The target is an archaeal RelE/ParE family toxin from a type II toxin-antitoxin system.

Target sequence: MTFTVTLASQPRKFIKKLSEPNLARVFKKLDALSSNPLPKGAKIVEGRREKTYRVRAGDIRILYTVFWEEKVVLISIIDRRPTAYR

Starting nanobody, numbered sequentially along the chain: QVQLQESGGGLVQAGGSLRLSCAASGSGPRFLASGWYRQAPGKLRELVAAINSDGNTYYADSVKGRFTISRDNAKNTVYLQMNSLKAEDTAVYYCNALWDSGSLWQLYWGQGTQVTVSS

Here is the predicted structure of the unmutated complex.
Amino acid sequence: MTFTVTLASQPRKFIKKLSEPNLARVFKKLDALSSNPLPKGAKIVEGRREKTYRVRAGDIRILYTVFWEEKVVLISIIDRRPTAYR
Amino acid sequence: QVQLQESGGGLVQAGGSLRLSCAASGSGPRFLASGWYRQAPGKLRELVAAINSDGNTYYADSVKGRFTISRDNAKNTVYLQMNSLKAEDTAVYYCNALWDSGSLWQLYWGQGTQVTVSS
């Protein structure tokens, strides 16, 4: 089953700046989400109205919502994990 | 709706070259990023090359120096130039791309093109 991966405004800006190795890591993860939106390691993000999942691509986190009937994965955030106490 | 169509595959002798094309159909799409993947029988699909709108690229170690990814924004097309082909490059090659389809950017996949390298 194949899901349509869509991106909000912030993820589009993030992807434009990516270089090796993060370009490959993010691209591979988006591909994986299109095939299976709940891969091993996906976690629920607490405290959100919409059910939001988080996966990682190296030190990059990807937050997304799944619309199961429409077969859509909406990527809302892609960013680097904060370094502790930055 | 955007559709991606791969072309340029076929049978080629080892040492030869092929240029794969991934053309997006539809009005007014804007490119964000694209990748070429390949899958040989019994193997997992692997990312071979990728490029984003700023021109940053990625190549798998197995193809570095032999393959070049590029794009032509006027034609909404992404290319994979494959030189010095080896039998190990035999696979179905798939492209994907993040294209603007209106108010959202979506990841689209092509249906694949066969590349067969004979010795």

All structures and binding outcomes here are computed, with no experimental measurement behind them.

The first trial sets Tyr58Lys with Trp105Phe against the starting design, our initial incumbent, and predicted binding is far inferior. In the incumbent, Tyr58 of CDR2 rests against target Glu20 and Ala24, while Trp105 of CDR3 hydrogen-bonds backbone to backbone with target Leu7 and touches Arg12. The variant cannot be placed reliably, so neither replacement can be singled out.

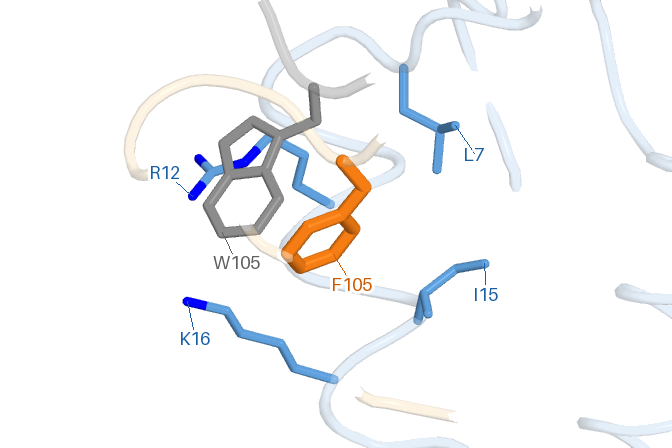
Trp105Phe near target Leu7, Arg12, Ile15 and Lys16, with the old side chain gray, the new one orange and target residues blue. In every panel, a dashed line is a polar contact in that particular model; the text counts only contacts that most of the models share.

The effect of Ser34Glu, in CDR1, is to reduce predicted engagement. Both side chains only graze target Phe27, so the contacts do not explain the loss. A carboxylate may be costly to shield from water beside that nonpolar ring.

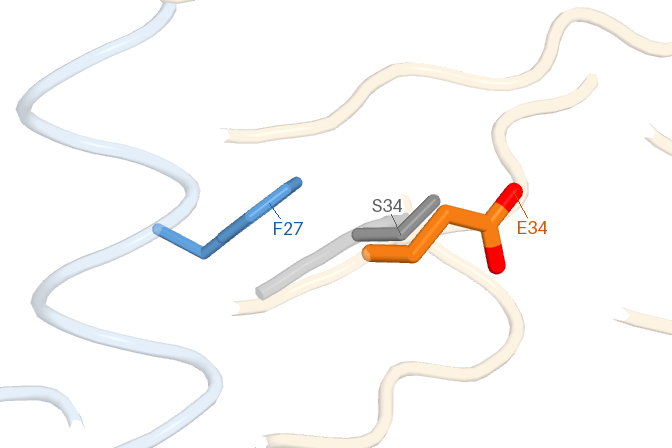
Ser34Glu beside target Phe27.

In the Ser34Ile variant, the modelled interaction is preserved. Isoleucine also just brushes target Phe27, while binder Leu98 picks up target Ile15 and Leu30. Since this bulkier residue is tolerated, charge seems a likelier problem for glutamate than size. The incumbent stays.

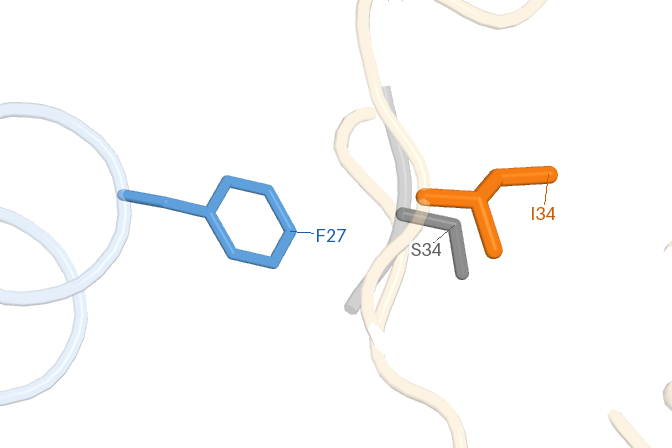
Ser34Ile beside target Phe27.

Gly35Glu renders the binder far less sticky in the prediction. Gly35 of CDR1 lies at the edge of contact with target Phe27, and the variant has no dependable binding geometry. Glycine has no side chain, so glutamate plausibly brings both crowding and charge into a tight space.

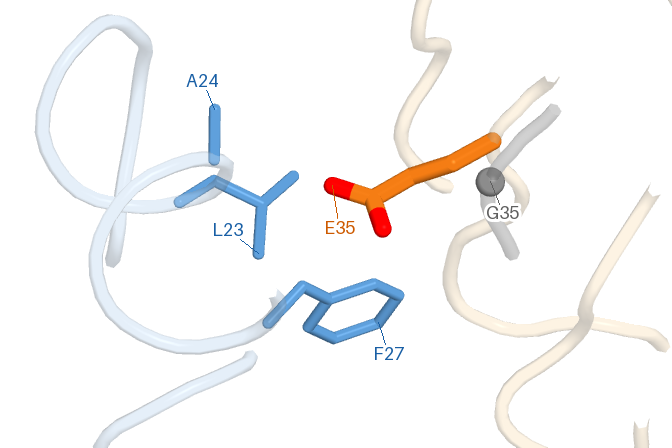
Gly35Glu near target Leu23, Ala24 and Phe27.

The thing to know about Ser53Gln with Leu107Ile is that the pair leaves predicted binding about where it was. In CDR2, Gln53 leans on target Lys16, which serine scarcely reached. In CDR3, Ile107 keeps leucine's backbone hydrogen bond to target Val5 and its nonpolar contacts with Val5 and Leu30, as suits a conservative replacement. Neither is kept.

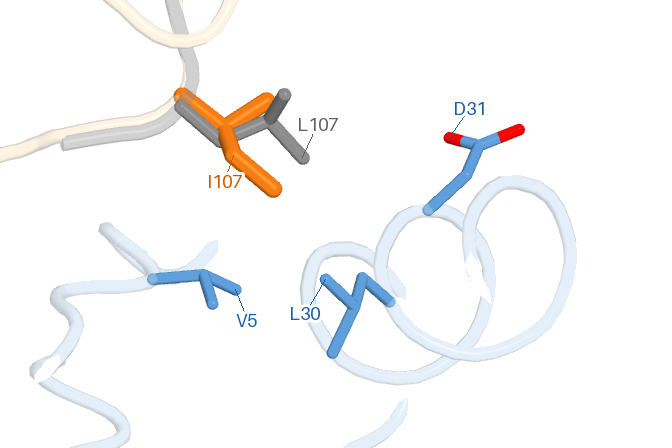
Leu107Ile near target Val5, Leu30 and Asp31.

When Gly35Phe, Tyr58Asp and Asn96Met together face the incumbent, computed binding is far poorer. Gly35 and CDR3's Asn96 both border target Phe27, and enlarging them may overfill that space. Asp58 would also bring negative charge near target Glu20. With no trustworthy complex, these remain guesses.

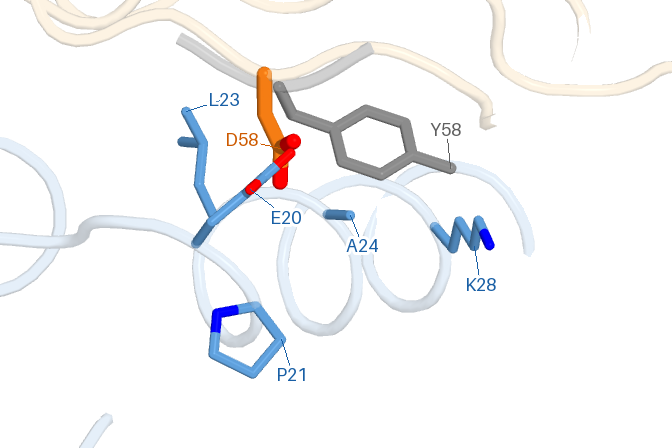
Tyr58Asp laid onto the earlier design's pose, near target Glu20, Pro21, Leu23, Ala24 and Lys28.

Under Gly35Trp, Asn56Glu and Tyr58Arg, predicted engagement falls sharply. The incumbent's Asn56, in CDR2, hydrogen-bonds to the backbone of target Leu18 and touches Ser19. Glutamate lacks asparagine's side-chain hydrogen-bond donor, and tryptophan at 35 adds great bulk. The variant finds no convincing placement, and the causes cannot be separated.

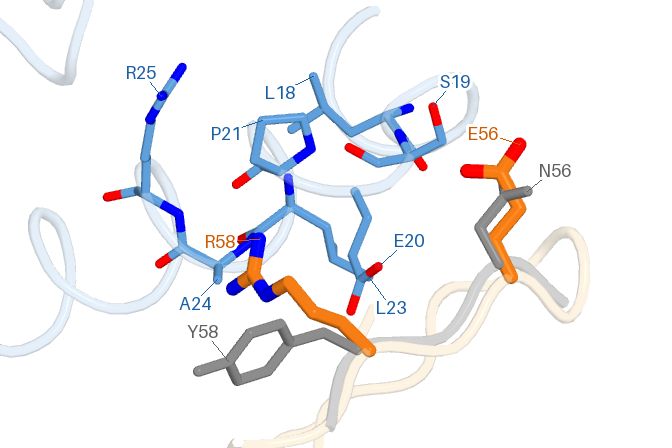
Tyr58Arg and Asn56Glu laid onto the earlier design's pose, near target Leu18, Ser19, Glu20, Pro21, Leu23, Ala24 and Arg25.

In the Leu104Asn variant, the computed interaction is maintained. Leu104 of CDR3 lies against target Thr6, whereas asparagine has no lasting partner. Binder Gln106 also loses Thr6, but Trp105 gains a backbone hydrogen bond to it, and Leu98 reaches target Phe27. The leucine looks dispensable, though the incumbent stands.

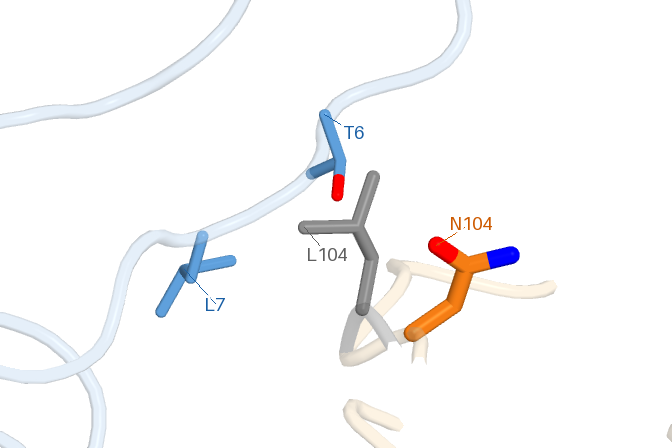
Leu104Asn near target Thr6 and Leu7.

Leu32Phe with Leu107Glu makes the modelled binder less sticky. Phe32 of CDR1 keeps leucine's contacts with target Arg12, Ile15 and Lys16. Glu107 retains the backbone bond to target Val5 but loses Leu30, suggesting that charge suits this nonpolar patch poorly. Binder Arg30 also approaches the like-charged target Lys16, another possible cost.

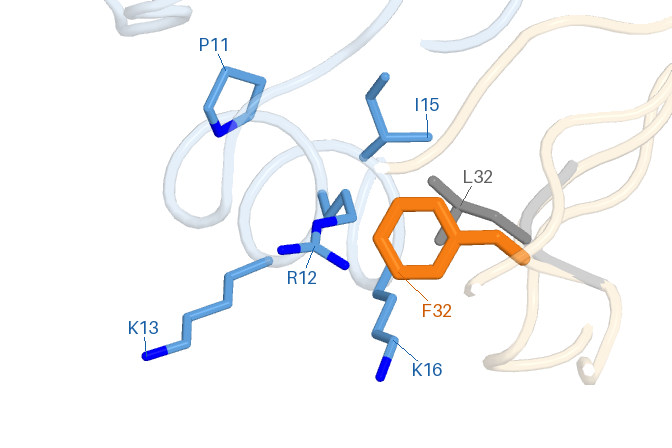
Leu32Phe near target Pro11, Arg12, Lys13, Ile15 and Lys16.

Taken together, Gly35Asp, Tyr59Trp and Asn96Tyr greatly weaken the predicted interaction. Tyr59 of CDR2 only skims target Glu20, while the other positions face Phe27. No reliable arrangement emerges. Aspartate at 35 may repeat glutamate's problem, although its companions could contribute.

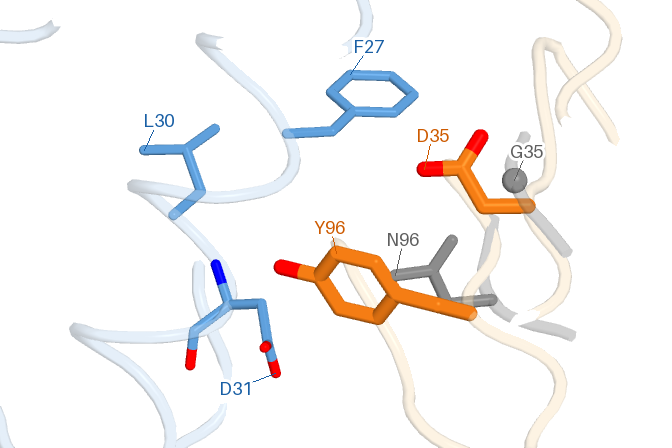
Asn96Tyr and Gly35Asp near target Phe27, Leu30 and Asp31.

The variant with Tyr58Ala and Tyr59Lys is set against the incumbent, and its predicted binding is far superior. Ala58 keeps target Glu20 and Ala24 and adds Leu23, while binder Ala50 gains target Phe27. Removing the ring at 58 may let the target helix settle closer. Lys59 could complement target Glu20's charge but, like tyrosine, hardly meets it. This variant becomes the incumbent.

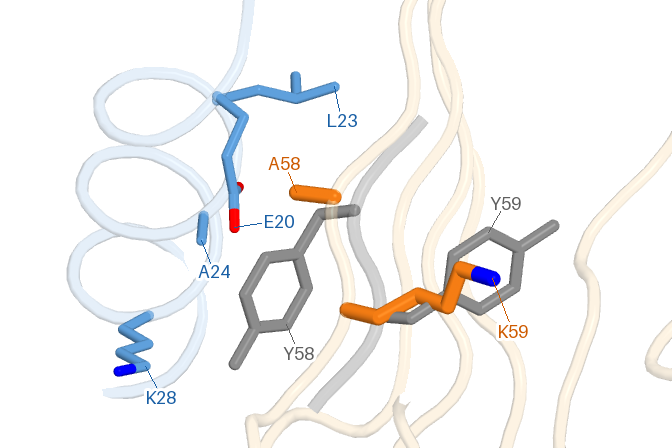
Tyr58Ala and Tyr59Lys near target Glu20, Leu23, Ala24 and Lys28.

The combined effect of Gly35Leu, Asn96Val and Leu98Lys is a steep drop in modelled engagement. Leu98 of CDR3 has been resting on target Leu7, in nonpolar surroundings ill suited to lysine, and position 35 again gains a side chain. The variant's placement is too uncertain to apportion the loss.

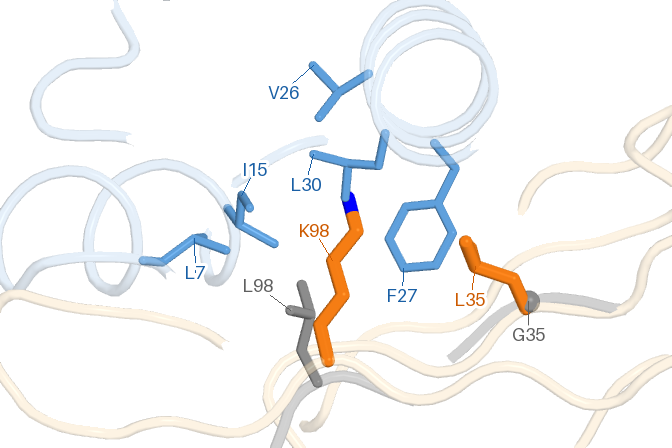
Leu98Lys and Gly35Leu laid onto the earlier design's pose, near target Leu7, Ile15, Val26, Phe27 and Leu30.

In the Gln106Ile variant, the predicted interaction is strengthened. Glutamine lies against target Thr4 and Thr6, while isoleucine only brushes these and Val5. Binder Trp105 gains target Lys16, but Leu32 loses it and Ile15. These contacts do not explain the gain. Isoleucine favors extended backbones, so it might steady CDR3 along the target's strand. Ile106 joins the incumbent.

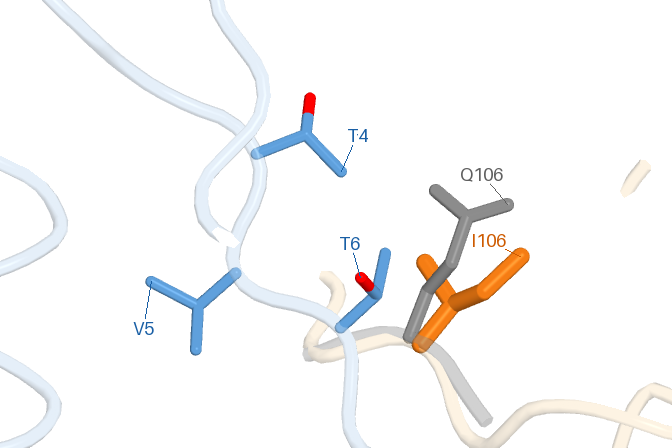
Gln106Ile beside target Thr4, Val5 and Thr6.

Ser34Ala, Ala50Met and Leu107Met together leave the binder far less sticky by prediction. Binder Ala34 drifts from target Phe27, and Met50 of CDR2 keeps Leu23 and Phe27. Met107 retains its hold on target Val5 and adds Phe27 and Leu30, but framework Leu47 loses Phe27. Longer side chains may crowd that ring, though no replacement is isolated. More contacts need not mean a better fit.

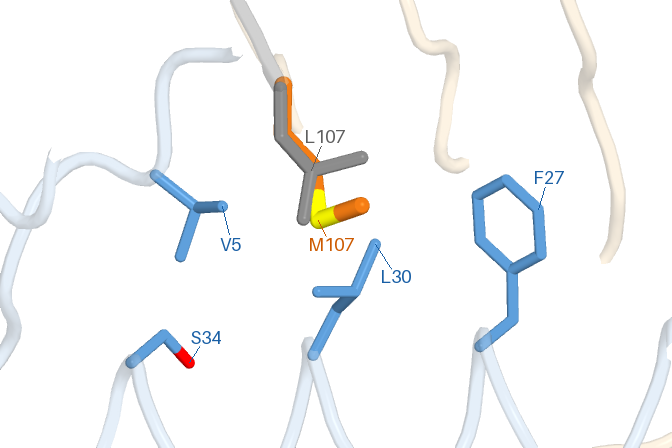
Leu107Met near target Val5, Phe27, Leu30 and Ser34.

The thing to know about Lys59Tyr is that it leaves computed binding essentially unchanged. The current incumbent's Lys59 has a backbone hydrogen bond to target Glu20, which fades to a light touch, and binder Trp105 loses target Lys16. Because restoring tyrosine costs nothing evident, the earlier large gain probably came from Tyr58Ala. The incumbent keeps Lys59.

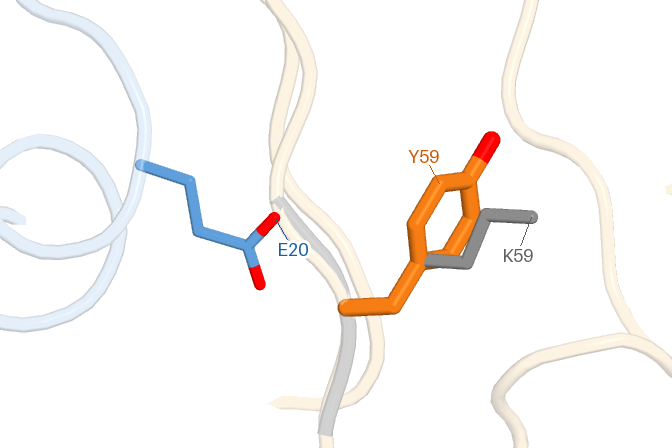
Lys59Tyr beside target Glu20.

With Lys59Gln, Leu98Ile and Asp100Glu set against the incumbent, predicted binding is superior. Ile98 trades leucine's contact with target Ile15 for Leu7 and Phe27, perhaps fitting that nonpolar surface better. Gln59 only skims target Glu20, and CDR3 position 100 has no persistent partner before or after. Binder Asp54 gains a salt bridge with target Lys16, and Leu32 recovers Ile15 and Lys16 as Trp105 releases the latter. The credit cannot be divided, and all three replacements are kept.

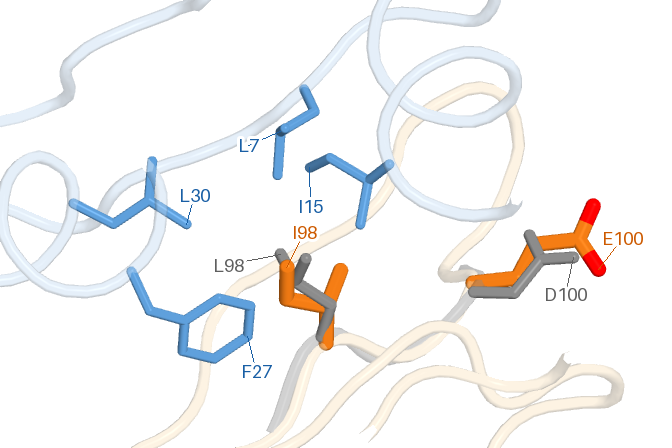
Leu98Ile and Asp100Glu near target Leu7, Ile15, Phe27 and Leu30.

The best design overall carries Tyr58Ala, Tyr59Gln, Leu98Ile, Asp100Glu and Gln106Ile relative to the start. It is predicted to bind far better, with a confidently modelled interface.

Final sequence: QVQLQESGGGLVQAGGSLRLSCAASGSGPRFLASGWYRQAPGKLRELVAAINSDGNTAQADSVKGRFTISRDNAKNTVYLQMNSLKAEDTAVYYCNAIWESGSLWILYWGQGTQVTVSS

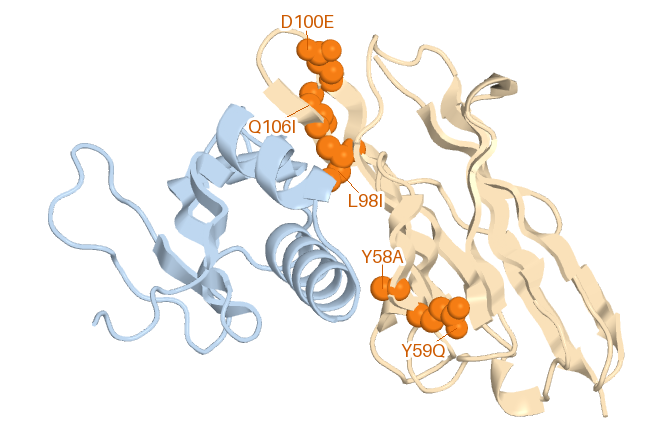
The whole final complex, with the target pale blue, the binder pale orange and side chains that differ from the start as orange spheres.

The predictions favor a close, largely nonpolar fit around target Phe27, supplied by binder Ala33, Tyr37, Leu47, Ala50 and Ile98. They also favor a small residue at binder position 58, where alanine meets target Glu20, Leu23 and Ala24. In CDR3, Trp105 and Leu107 pair through their backbones with target Leu7 and Val5. Isoleucine is preferred to glutamine at 106, and leucine or isoleucine suits 107.

Polar anchors complete the modelled interface, though none was tested alone. Binder Asn52 and Asn56 hydrogen-bond to the target backbone between Ile15 and Leu18, while Asp54 and Arg45 form salt bridges with target Lys16 and Asp31, respectively. Binder positions 59 and 104 appear more forgiving.

The predictions favor keeping binder Gly35, since every variant that replaced it fared far worse, and avoiding glutamate at 34. On weaker evidence from combined replacements, they also discourage charge at 58, 98 and 107, a longer side chain at 50, and changes to Asn96.